Side-chain replacements in a minibinder against a Microbulbifer DUF930 domain-containing protein

Target sequence: MLHAPTAVVRFSLPLLAVLALSAWTRAADETVGEPQLSAAQTKVVEEQIAGLKSAEGRQLASKWSNAKKVAEVMCQPLALETLRARVPGTDRVFLGTEDQGTLTLSSNRLLSGRGELRLGNDWREFLFDCHLDPDTGKATAFRVTFEER

Starting binder, 71 residues: DKKRADLLFDYLFHKKGDTPELRKDPKYRKIYDDMLAAVKADDFAAFLKTVKKAGADPDSALEVWFQLQNE

Computed backbone of the complex, before any changes:
Amino acid sequence: MLHAPTAVVRFSLPLLAVLALSAWTRAADETVGEPQLSAAQTKVVEEQIAGLKSAEGRQLASKWSNAKKVAEVMCQPLALETLRARVPGTDRVFLGTEDQGTLTLSSNRLLSGRGELRLGNDWREFLFDCHLDPDTGKATAFRVTFEER
Amino acid sequence: DKKRADLLFDYLFHKKGDTPELRKDPKYRKIYDDMLAAVKADDFAAFLKTVKKAGADPDSALEVWFQLQNE
């Protein structure tokens, strides 16, 4: 003889874990949290951007991160000189790529990242450190490591 | 001016993952000619319009244009 089964059903409360994604997680390495440039560094960057003839060019450059402004204005000329000496035939040097996280301004004294050089029709990637002087707004050293890929 | 236009074109399409000889491809002739005309006129706004129409990146266009201005 089977007895009637007793079903005990307990309602489980739905566990709602609301993970609040702050805007900081998306924007942290592009604009927010970047080091402040010195007054001298700001002057150098702003003068070079103001020297662009095109209003559209000035507007685009003004939206660059501090890392990109430092890369283009302060580091790139020294990078070109350095890489022409190290890799004869280098005709252009580009600092940063379109990939996220290719330029990092860790302080107003150091920019690090990835770059590319052009040698004829060939492109070579490299890692770099660019040392900065906040008192002058100039780059003082540029160091390169080639990747073995 | 031709050297500048060549560099701008080659870099922009390199960043898109394209081959280095697209300047010589008839498919890209009008795009290249428009870029060259903008370079000759020193007209970044016209250059930028052509870059956008070609589906290339405006920030990459400014990067190269800025470097060439500083030479």

The site had two neighboring parts. On the target's strands, aromatic F94 and W123 lay among charged R92, E116, R118 and E125, facing mainly the binder's first helix. On a stretch of helix and loop, the target's L52, G57, L60, A61, W64 and V73 offered a largely nonpolar surface to the binder's fourth and fifth helices. All structures and binding outcomes here were computed, not measured. Each variant was compared with its parent, the best design up to that point.

What Q69M did, basically, was leave predicted binding as it was. In the fifth helix, Q69 had hydrogen-bonded to the backbone of target G51 and rested against target L52, whereas methionine found no steady partner. Binder F66 also left target V73, while binder L68 met target R92, perhaps compensating. The parent was kept.

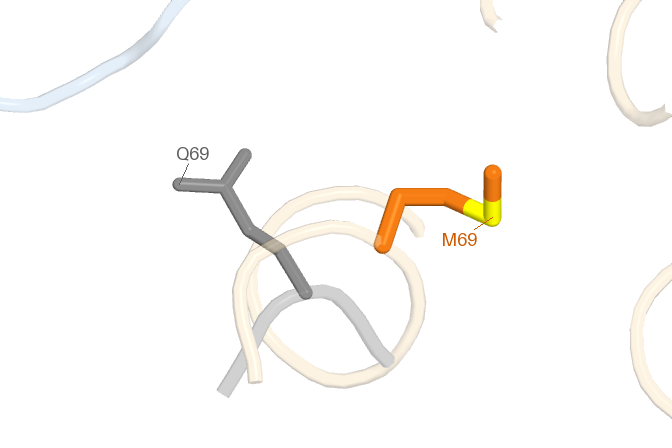
Q69M with the old binder laid onto the new pose, the old side chain gray and the new orange; target residues, blue in close-ups, are too distant to appear here. Throughout, dashed lines are the polar contacts of just the one model drawn; the description keeps to bonds found in a majority of the models.

Y11K seemed to help binding in the prediction. Like tyrosine, the lysine in the first helix lay against target F94 and W123, but it added a salt bridge to target E116. Its long hydrocarbon stem and charged tip plausibly suited an aromatic patch with an acidic edge. Binder D59 also gained a hydrogen bond to target W64. This variant became the parent.

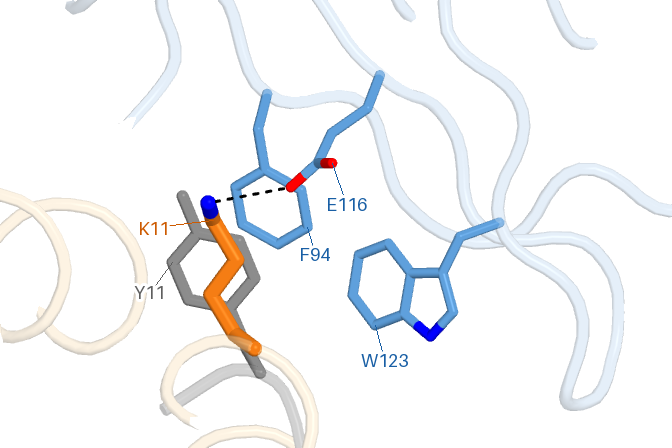
Y11K with target F94, E116 and W123.

With D10E+L12I, engagement with the target was expected to be impaired. Glutamate kept the salt bridge to target R118 and added a hydrogen bond and packing with target W123. Either residue at binder position 12 only grazed target E98. These contacts did not explain the decline, and the pair was dropped.

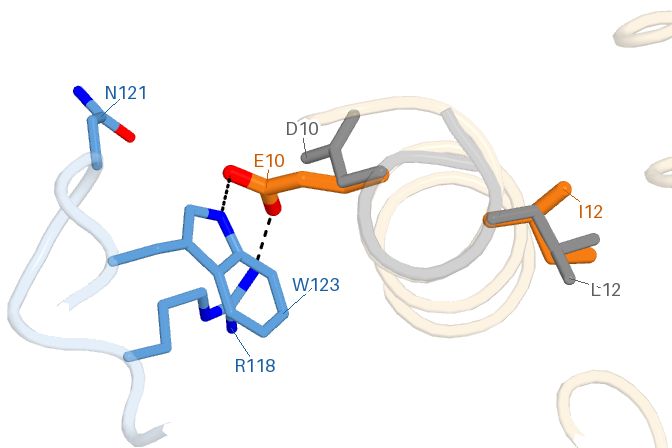
D10E+L12I with target R118, N121 and W123.

In the modelled complex, H14R+K15G bound far less favorably than the parent. Arginine stayed against target W123 and turned the histidine's hydrogen bond with target E116 into a salt bridge. Glycine gave up the lysine's salt bridge to target E125, and it also tends to destabilize helices. Either effect could have mattered, though the arginine's share was unknown. Neither replacement was kept.

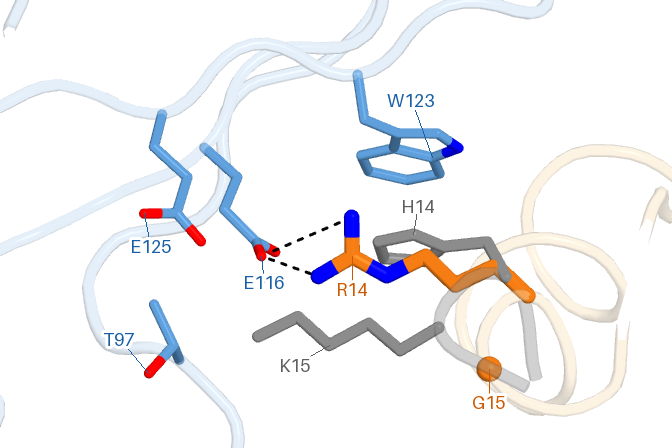
H14R+K15G with target T97, E116, W123 and E125.

D6E essentially left predicted binding unchanged. Neither acid at this first-helix position made lasting contact with the target, so the extra length apparently had nothing to reach. The parent stayed.

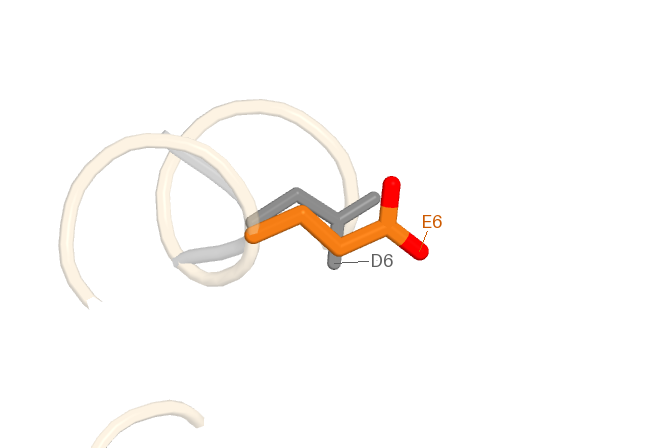
D6E, with no target residue near enough to be drawn.

L48A+D59E appeared to hurt modelled binding. Alanine lost the leucine's faint contact with target L60, although binder F44 now packed there. The longer acid at position 59 lost the hydrogen bond to target W64 and merely brushed it and L60. Either loss might have been responsible, and both replacements were discarded.

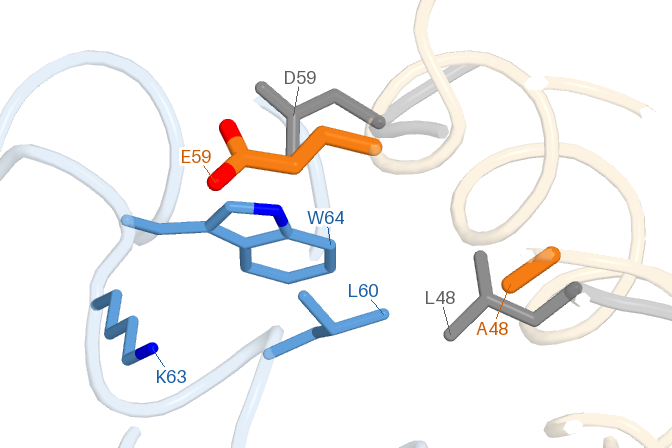
L48A+D59E with target L60, K63 and W64.

Once the binder took on K11M+E71L, its predicted engagement was greatly impaired. Methionine still lay on target F94 and W123 but could not form the salt bridge to E116. At the binder's C-terminus, leucine replaced a salt bridge to target R92 with simple packing. Nonpolar contact seemed a poor substitute for charge pairing at one or both positions. The parent was retained.

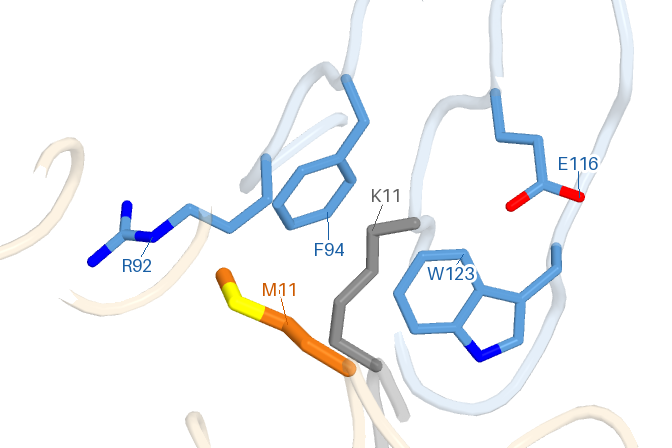
K11M with target R92, F94, E116 and W123.

The D57N variant was computed to bind about as favorably as the parent. The loop aspartate had scarcely reached target E98, whereas neutral asparagine packed against it and formed a hydrogen bond, as did binder S60. Removing a charge near another acid was chemically reasonable, but it brought no clear benefit and was not carried forward.

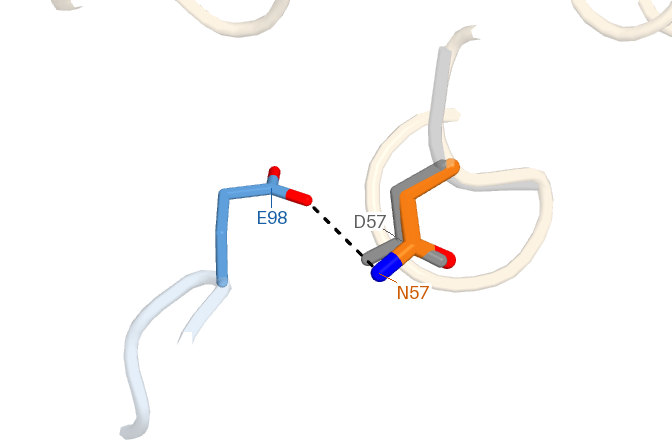
D57N with target E98.

The effect of H14L+L68Y was a sharp reduction in predicted binding. H14 had hydrogen-bonded to target E116 and leaned on W123, while binder L68 had only skimmed target R92. The variant could not be placed reliably, so its contacts were unknown. Leucine's side chain cannot supply that hydrogen bond, but the bulkier tyrosine could also have interfered. The pair was rejected.

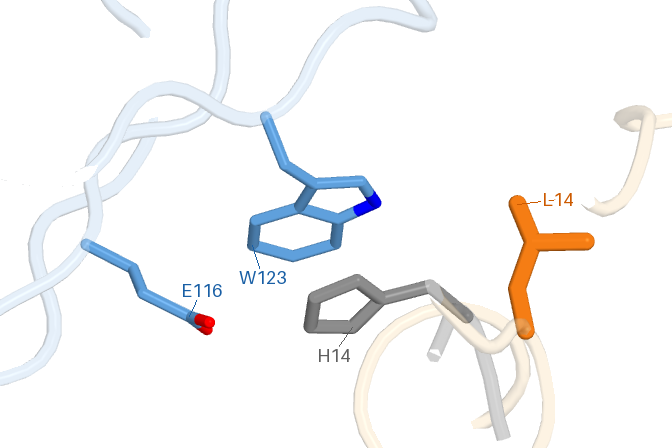
H14L with target E116 and W123.

Q69D+E71W seemed to hurt binding in the model. Aspartate lost the glutamine's contacts with target G51 and L52. Tryptophan settled against target Q76, giving up the salt bridge to R92. Since Q69M had been tolerated, that bridge was a reasonable suspect, although the new charge at position 69 could have contributed. The parent stood.

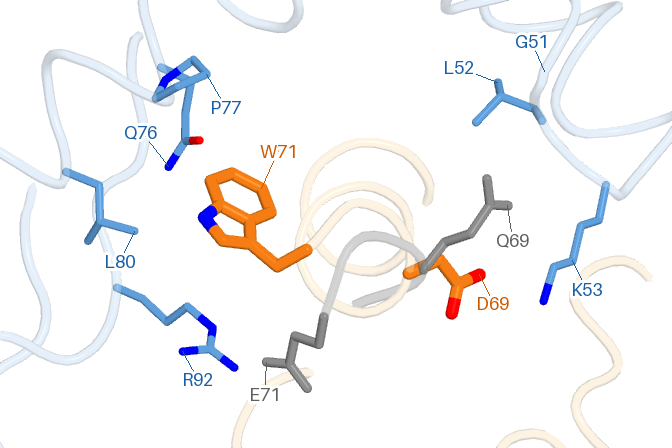
Q69D+E71W with target G51, L52, K53, Q76 and R92.

With K11M alone, engagement was expected to be greatly impaired. Methionine kept contact with target F94 but lost W123 and the salt bridge to E116, and binder E63 came away from F94. This replacement was thus sufficient for a large decline without E71L, suggesting that the lysine's charge mattered in this pose. K11 was kept.

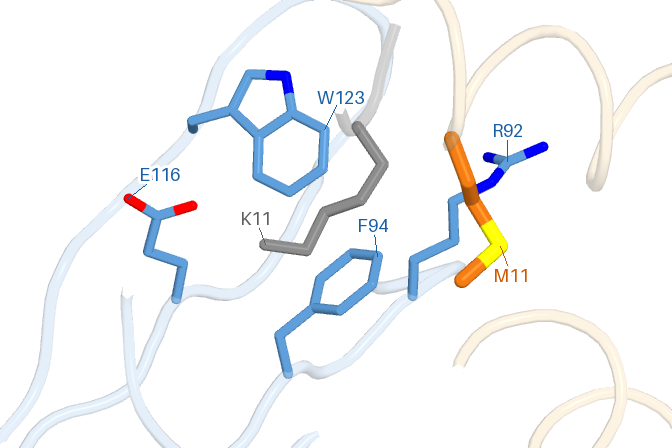
K11M with target R92, F94, E116 and W123.

In the modelled complex, H14Q+F44N bound much less favorably than the parent, and no dependable pose emerged. H14 had engaged target E116 and W123, and F44 in the fourth helix had covered target S54, E56 and G57. Both flat rings gave way to amides, possibly weakening both parts of the interface, but their effects could not be separated. Neither was adopted.

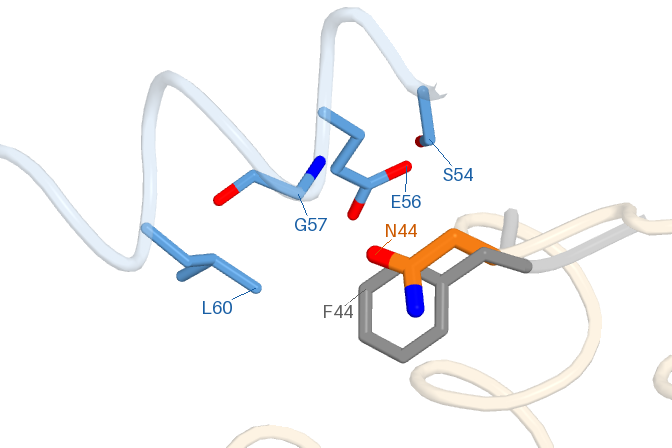
F44N with target S54, E56, G57 and L60.

K11L+L62P basically left predicted binding where it was, although the pose shifted. Leucine packed on target R92 and F94, losing W123 and E116. Proline kept target A61 and W64 and exchanged G57 and L60 for L52. Binder D10 gained a salt bridge to target R92 and packing on R118, and binder F44 moved from target E56 to L52. Binder K15 lost target E125, and binder A45 lost E56. The rearrangement may have offset the missing lysine, so its charge was not needed in every pose. The parent was unchanged.

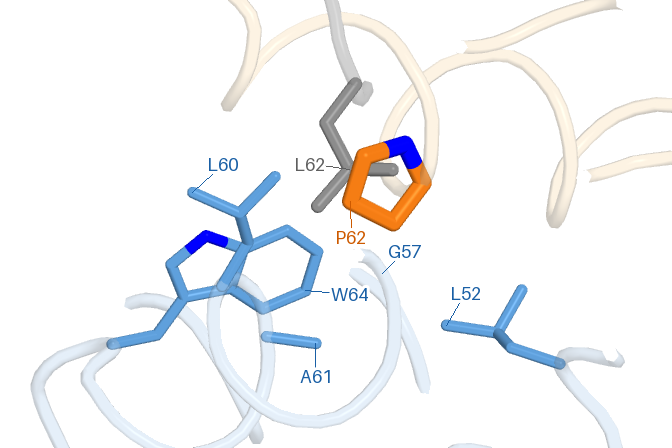
L62P with target L52, G57, L60, A61 and W64.

D10E+L48F looked harmful to predicted binding. Glutamate again held target R118 and reached W123, while phenylalanine packed more fully on target L60 than leucine had. The contacts offered no reason for the loss. Both variants containing D10E had declined, but it was never tried alone. This pair was set aside.

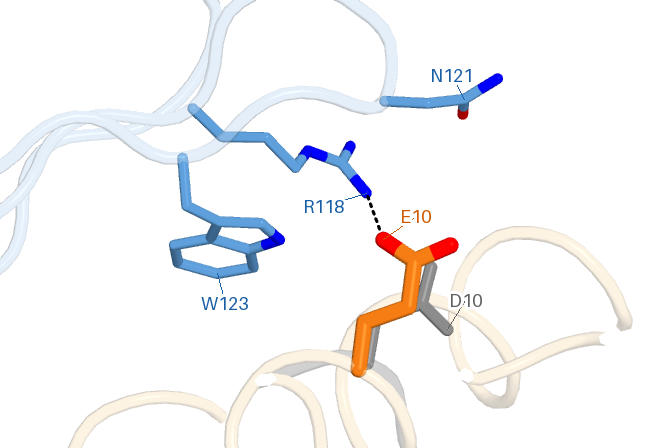
D10E with target R118, N121 and W123.

When the binder took on K15R+F66W, its predicted engagement was enhanced. Arginine kept the salt bridge to target E125, added one to E116 and packed on T97. Where the parent's F66 had rested on target L52, tryptophan also reached Q48, I49, W64, E72 and V73. Binder L62 gained target L52, while binder E63 left target E72. A broad positive group among acids and a larger ring in a mostly nonpolar pocket were both plausible sources of the gain. This variant became the parent.

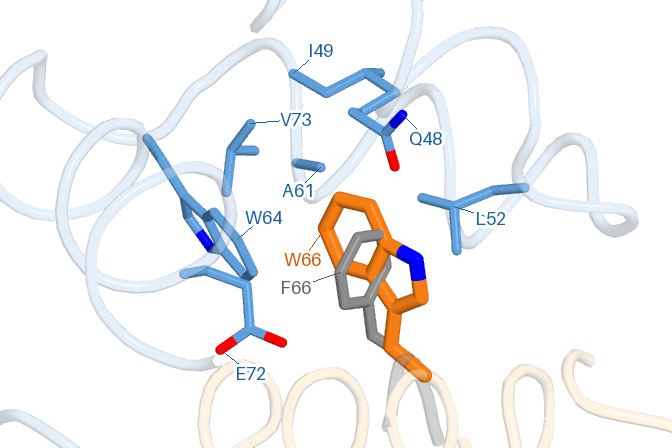
F66W with target Q48, I49, L52, W64, E72 and V73.

The D59E+Q69M variant was computed to bind less favorably than this parent. Glutamate touched target W64 without the aspartate's hydrogen bond. Methionine lost hydrogen bonds to the backbone of target G51 and K53, and binder L62 slipped off target L52. D59E had now lost the same bond in two poorer variants, hinting that the shorter acid fitted better, though Q69 might have mattered more in this parent. Both were dropped.

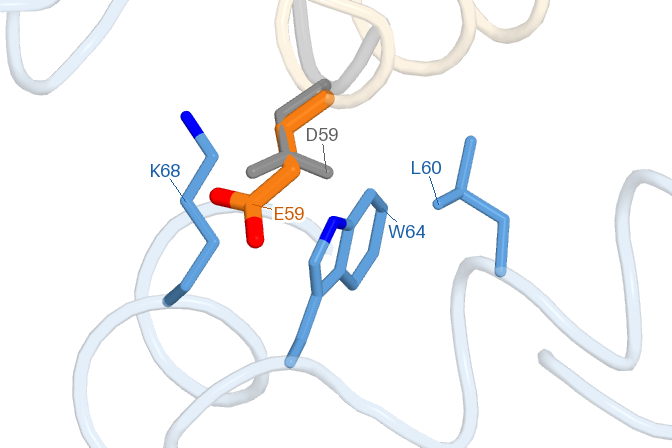
D59E with target L60, W64 and K68.

What E63A+E71D did was boost predicted binding. In the fifth helix, E63 had formed a salt bridge with target K68 and packed on F94, but it sat close to the like-charged target E72. Alanine made only glancing contact with these residues. The shorter terminal acid kept its bridge to target R92. Binder R15 gained a bridge to target D99, while W66 left target E72. Relief of repulsion may have outweighed the lost pairing, though neither replacement was isolated. Both were kept.

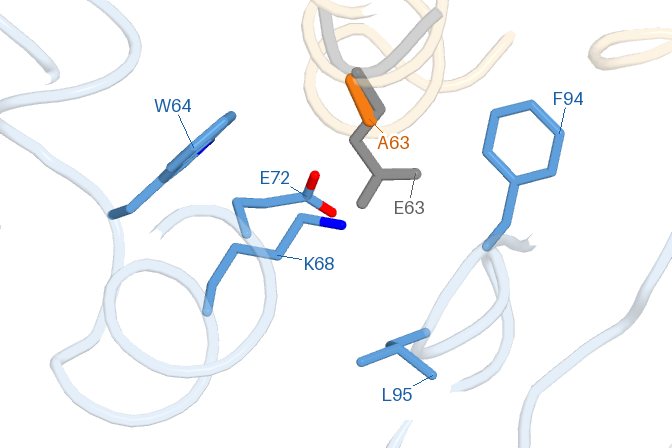
E63A with target W64, K68, E72, F94 and L95.

That variant was the best overall, carrying Y11K+K15R+E63A+F66W+E71D. Its modelled interface was confident, and its predicted binding was far better than that of the starting design.

Final binder: DKKRADLLFDKLFHRKGDTPELRKDPKYRKIYDDMLAAVKADDFAAFLKTVKKAGADPDSALAVWWQLQND

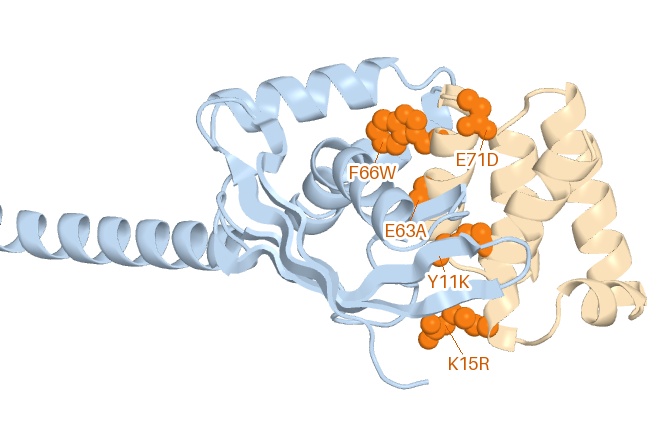
The final complex, with the target pale blue, the binder pale orange and side chains that differ from the start shown as orange spheres.

On the target's strands, the predictions favored a long, positive side chain at binder position 11, lying across F94 and W123 to reach E116, the only gain traced to a single replacement. They also favored a design with arginine at 15, finally paired with target E98, D99 and E125, and histidine at 14 beside E116 and W123. Short acids at binder positions 10 and 71 met target R118 and R92.

On the helical side, the favored design had a large aromatic at binder position 66 against target I49, L52, W64 and V73, supported by nonpolar binder L62 and F44. Binder D59, Q67 and Q69 supplied hydrogen bonds, and position 63 was small and neutral near target E72. The predictions argued against methionine at 11 and, less certainly because the replacements came in pairs, against glycine at 15, replacing H14 or F44, lengthening the acids at 10 and 59, or removing the charge at 71. Additional contacts alone did not ensure better predicted binding.